User: The target is a DUF86 domain-containing protein from Nitrososphaerota: MVTRTEYLKGMLGQALESCQNIGDLKDKPGDLAVMRQDLLRIRGILQVIVNKINPRDYPDADISGLVSRSRGFLDNYYFEREMDIMEPLYGDDPGRLRHLRFKILEALHDKGLSEKMRDVFSDL
The starting minibinder is: GIKRLAERFLKVLRSAAPPGSKDEKDLAAFLEFLLSRVGKNDRAYVESIVKDLAEAVKERLPDQPEKAAEMEKLLKEILIAA

Here is the predicted structure of the unmutated complex.
């Protein structure tokens, strides 16, 4: 049986893995699809965090900060729709793939979400 | 307001690209996405969308520099009005 803590830590590990996968892409043909898959995985995990994770269950970790940043990312960024728009305009153009990848990474890093996920992962 | 600016953008687009063309459809869809994000929480993200759409206009309408410039001006006015 997976404990509540193991469940959350596992989800954060998967989200952090997807962040790393996006960062490791070389902007080659097919990478838009890979980026989409990893983005959807991150967004799905963030949605579970916002909807199902109760800060009271984890007194030694900043769950409120995690939930707040997760909600902010979900509410403010629409990269999947941006990918839908970009694909017919540019296809697999490496410069445009890199541009979109950097926008996603900046949204994850400069808004503190990835750092918060890492901090909470470590504190669990 | 923003609706009138968007209508003006589409009018210029349709004068620059053949009706029903891929460029007309793609750039119109891009404008629709921008409008869906205007007035939301992250102005920097909205600004990045404006920049990207303005560049797409220039790339897709290279033989129409005056119309592309007018469309870019309208996008900046939409951002200001947001």
Where do they meet?

Model: Binder helices 2 and 3 and their connecting loop cover a mostly helical site. Binder F30 and F33 lie against target I85, and binder Y45 sits among target Y77, F79 and E82. Binder acids pair with target R96, K103 and K111. Throughout, residues numbered 60 or below are the binder's, and those from 75 upward are the target's. All structures and binding effects here are computed predictions, not laboratory measurements. Each candidate is compared with the template, the best design so far.

User: S48 in helix 3 hydrogen-bonds to target K103. Does S48N improve on the template?

Model: No, predicted binding is on a par, so the template stays. N48 rests against K103 without the hydrogen bond. Binder D52 and A56 take over from E59 in bonding to target R96 and Y90, which may even things out.

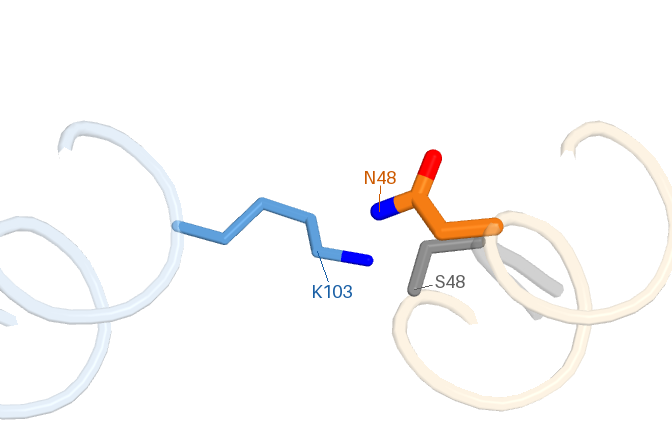
S48N beside target K103, with the old side chain gray, the new one orange and the target blue. Here and below, any dashes link polar atoms that lie close in one sampled model; the text goes by what most predictions agree on, which may be fewer bonds.

User: Binder R37 hydrogen-bonds to Y78, while D42 and D52 pair with K111 and K103. Does R37V+D42W+D52Y weaken or strengthen binding?

Model: It greatly weakens predicted binding, leaving no reliable placement. Removing both acids may be responsible, but the edits cannot be separated.

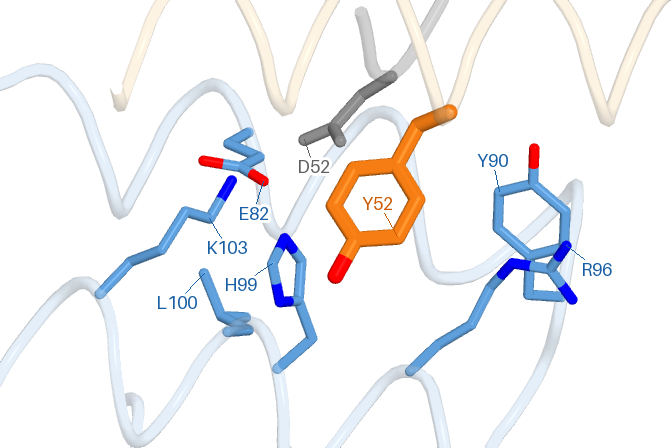
D52Y with target E82, H99 and K103.

User: A56 in helix 3 only grazes target Y90. Does A56M make the binder less sticky?

Model: Yes, far less sticky in the prediction. The pose is uncertain, though methionine may simply need more room than is available.

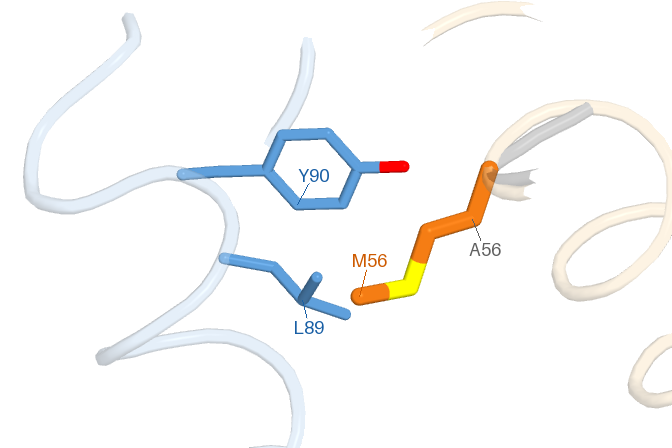
A56M overlaid on the template's pose, near target L89 and Y90.

User: Binder A29 brushes R81 and I85, F33 nestles among Y78, R81, E82 and I85, and E55 pairs with R96. Would A29E+F33I+E55S be a step backward?

Model: Yes, modelled binding worsens sharply, with no dependable pose. Losing the well-surrounded ring is one possible cause.

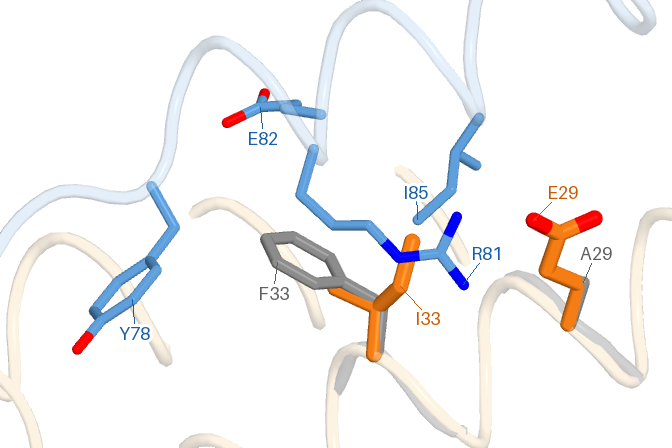
F33I and A29E overlaid on the template's pose, with target Y78, R81, E82 and I85.

User: Binder D26 touches L89, A56 grazes Y90, and E59 bonds to Y90 and R96. Does D26P+A56F+E59N improve binding?

Model: No, predicted binding declines, and the contacts are unresolved. Proline in helix 2, bulk at 56 or the lost charge could each contribute.

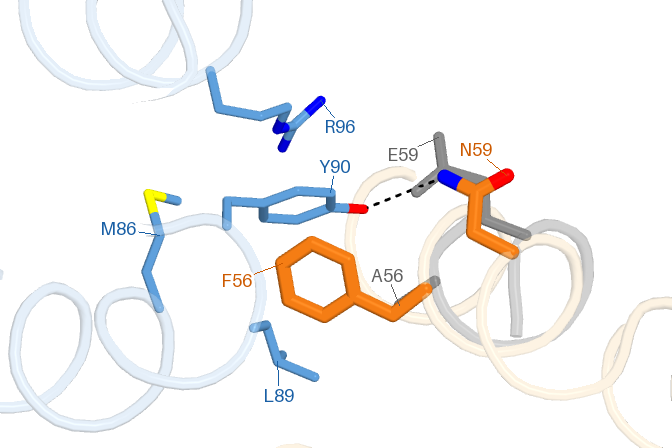
A56F and E59N with target M86, L89, Y90 and R96.

User: Binder F33 and R37 both touch Y78, and E55 pairs with R96. Does F33L+R37E+E55I weaken or strengthen binding?

Model: It weakens computed binding. No trustworthy pose emerges, and although leucine may fill the ring's space poorly, no edit can be singled out.

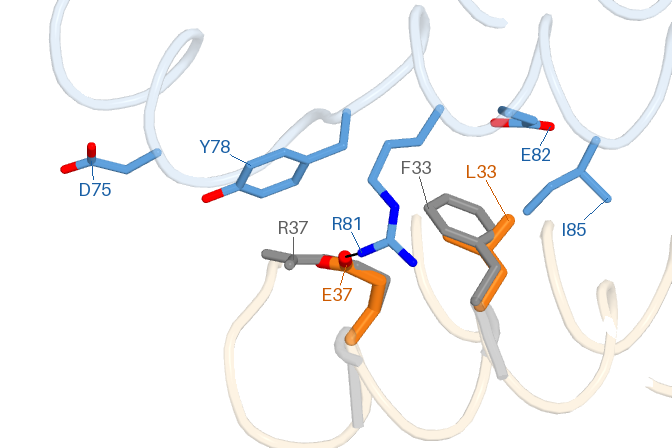
F33L and R37E with target D75, Y78, R81 and I85.

User: E59 in helix 3 hydrogen-bonds to Y90 and forms a salt bridge with R96. Is E59L less sticky?

Model: Yes, it is predicted to be less sticky. Its placement is unclear, but leucine can make neither polar interaction, which probably matters.

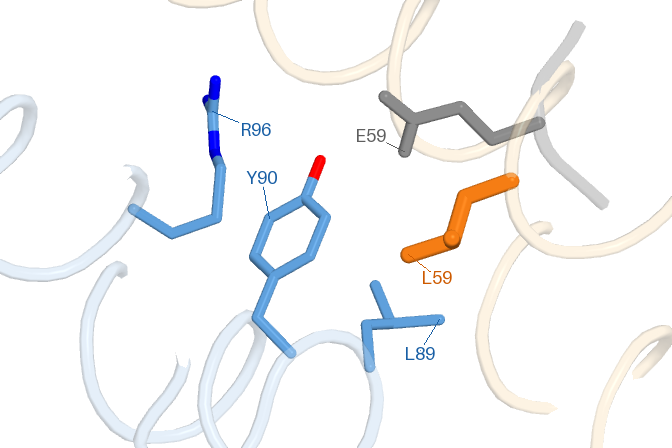
E59L with target L89, Y90 and R96.

User: The binder's loop residue D42 touches N76, hydrogen-bonds to Y77 and pairs with K111. Would D42S be a step backward?

Model: Yes, a large one in the prediction, with no settled pose. Serine is shorter and uncharged, suggesting that the carboxylate helps anchor the loop.

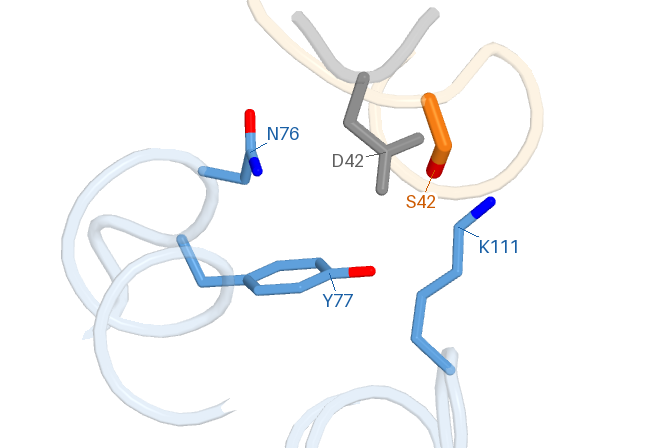
D42S with target N76, Y77 and K111.

User: D52 in helix 3 bonds to H99 and K103 but lies near the like-charged target E82. Does D52Q improve on the template?

Model: No, expected binding declines, and the pose is unreliable. The salt bridge to K103 may be worth more than any relief from repulsion.

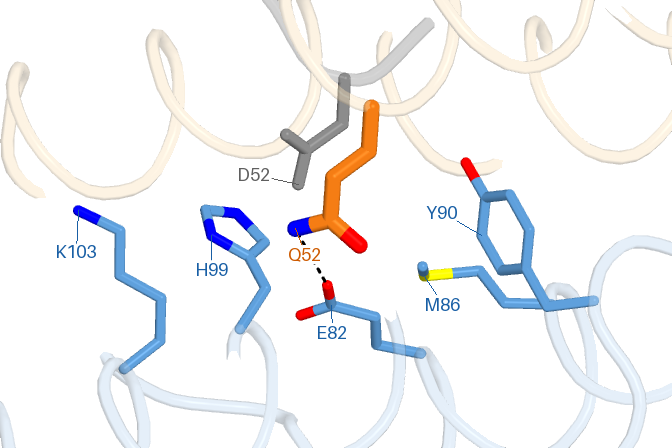
D52Q with target E82, H99 and K103.

User: Y45 in helix 3 touches N76, Y77 and F79, and hydrogen-bonds to E82 and the Y78 backbone. Does Y45W weaken or strengthen binding?

Model: It weakens modelled binding severely, and the binder cannot be placed with confidence. Tryptophan is larger and lacks the hydroxyl, so both fit and hydrogen bonding probably suffer.

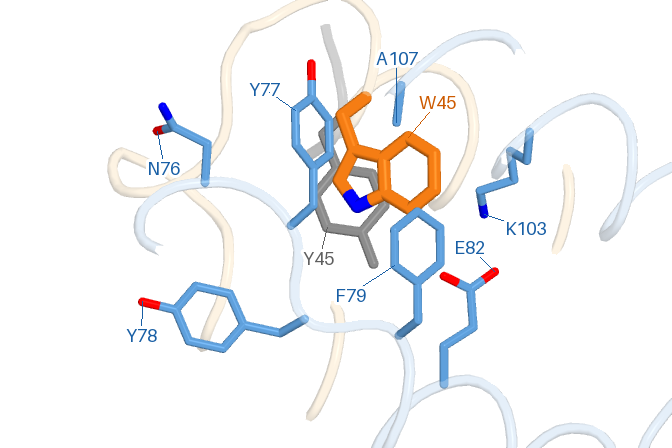
Y45W with target Y77, Y78, F79 and E82.

User: R37 in helix 2 leans on Y78 and hydrogen-bonds to it. Does R37I make the binder less sticky?

Model: No, it is predicted to be far stickier and becomes the template. I37 lies against Y78 without the hydrogen bond, and binder I49 gains contact with E82. A compact hydrophobic group likely suits the ring better than a flexible, charged one.

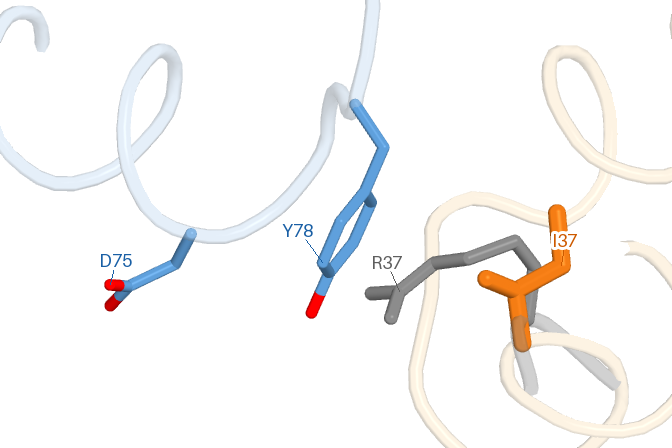
R37I with target D75 and Y78.

User: N41 in the binder's loop touches N76 and Y78. Would N41E be a step backward?

Model: Yes, computed binding worsens greatly. E41 gains a hydrogen bond to Y78 but loses contact with N76. Its negative charge may be unwelcome near target D75.

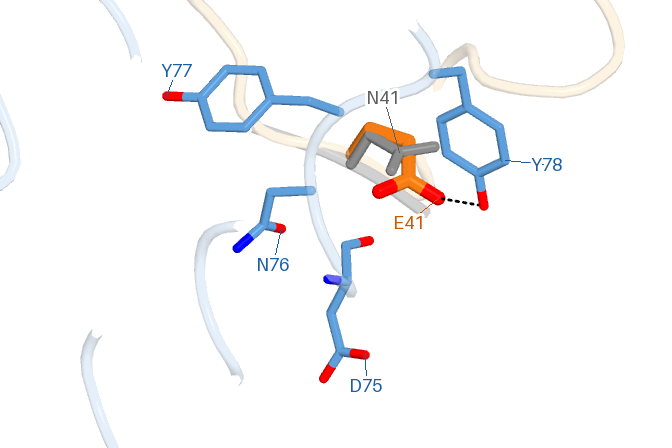
N41E with target D75, N76, Y77 and Y78.

User: R60 in helix 3 rests on L89 and hydrogen-bonds to its backbone. Does R60K improve on the template?

Model: Yes, predicted binding improves, and R60K joins R37I in the template. Lysine keeps both interactions, while binder D26 gains contact with P88. The slimmer tip may fit better, though the contacts explain little.

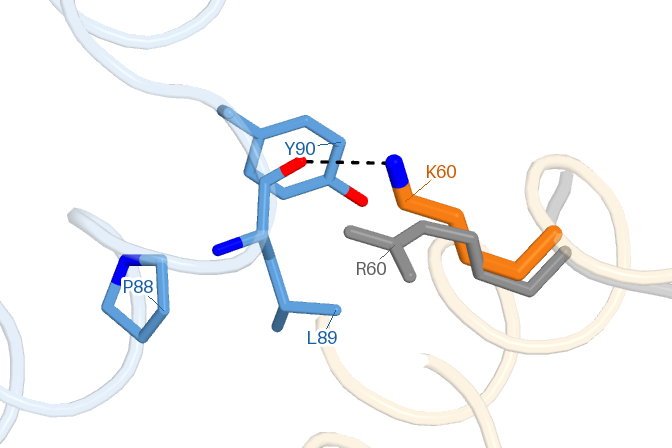
R60K with target P88, L89 and Y90.

User: D26 in helix 2 now touches P88 and L89. Does D26V weaken or strengthen binding?

Model: Neither; modelled binding is steady, so D26 stays. Valine touches the same residues, suggesting that charge matters little here. Elsewhere, binder K22 settles against P88 and E55 loses its salt bridge with R96.

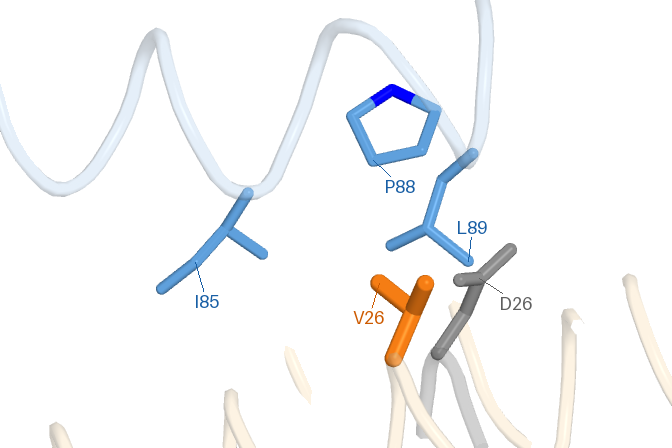
D26V with target I85, P88 and L89.

User: A44 in helix 3 has no consistent target contact. Is A44K less sticky?

Model: No, it is predicted to be about equally sticky and is not kept. K44 forms salt bridges with target E106 and D110, perhaps only repaying the cost of shedding water and restraining a flexible side chain.

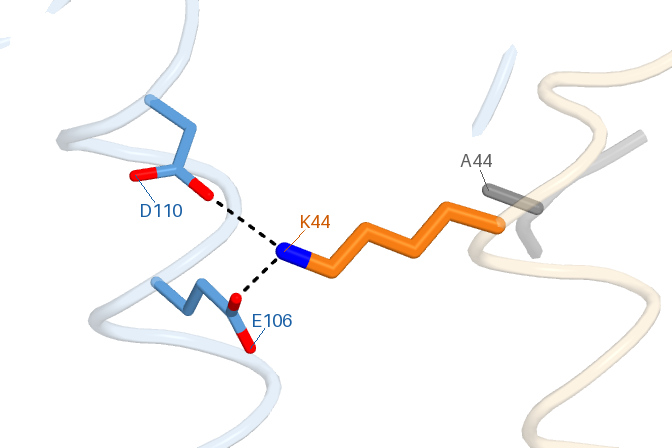
A44K with target E106 and D110.

User: E55 in helix 3 lies against R96 in a salt bridge. Would E55D be a step backward?

Model: No, the prediction is more like standing still, and the template is unchanged. The shorter D55 hardly reaches R96, so that bridge seems dispensable.

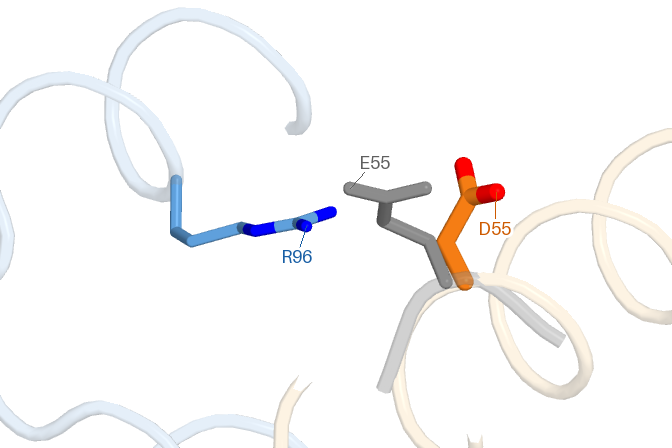
E55D with target R96.

User: Binder A29 brushes I85, N41 now touches and hydrogen-bonds to Y78, and E55 pairs with R96. Does A29K+N41A+E55D improve binding?

Model: Yes, computed binding improves, and all three edits enter the template. K29 and D55 only skim the target, A41 rests on Y78, and binder D42 gains packing with Y77 and a backbone hydrogen bond to N76. The loop may seat better. E55D alone changes little, but neither other edit is isolated.

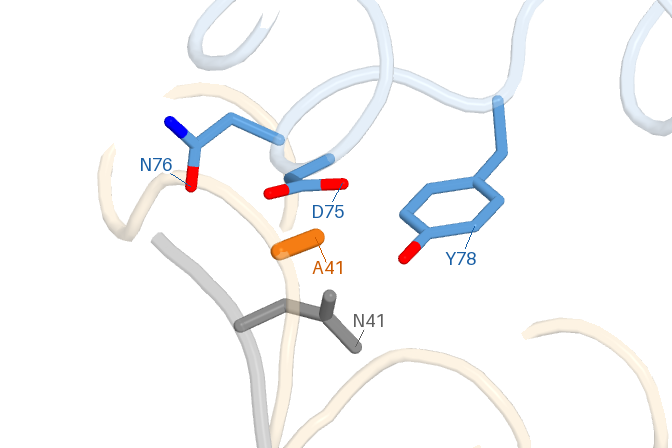
N41A with target D75, N76 and Y78.

User: Binder K29 grazes I85, Y45 bonds to Y78 and E82, and K60 holds the L89 backbone. Does K29N+Y45S+K60E weaken or strengthen binding?

Model: It weakens predicted binding drastically, leaving no credible pose. Losing the tyrosine is a plausible cause, though the charge reversal at 60 or the edit at 29 may contribute.

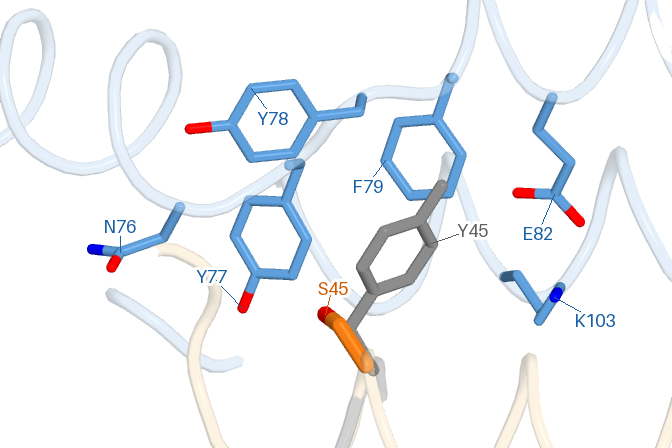
Y45S overlaid on the template's pose, with target Y77, Y78, F79 and E82.

User: Which design is best overall?

Model: The one carrying A29K+R37I+N41A+E55D+R60K, with a confidently modelled interface and far better predicted binding than the start: GIKRLAERFLKVLRSAAPPGSKDEKDLAKFLEFLLSIVGKADRAYVESIVKDLADAVKEKLPDQPEKAAEMEKLLKEILIAA

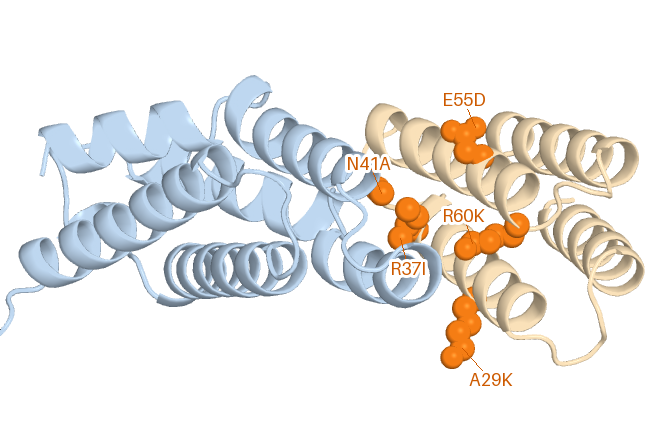
The final complex, with the target pale blue, the binder pale orange and side chains that differ from the start as orange spheres.

User: What does this target want from a binder?

Model: The predictions favor hydrophobic contact along helix 2: F30 against target I85, M86 and L89, F33 between Y78 and I85, and isoleucine at 37 on Y78. Of these, only position 37 is tested alone. They also favor tyrosine at 45, bonded to E82 and the Y78 backbone, and lysine at 60 against L89.

Around that core, they favor aspartates at 42 and 52 and glutamate at 59, facing target K111, K103 and R96 respectively. A small, neutral residue appears to suit 41, while 26, 44, 48 and 55 tolerate some change. The predictions argue against bulk at 56, glutamate at 41, replacing the rings at 33 or 45, and removing the acids at 42, 52 or 59.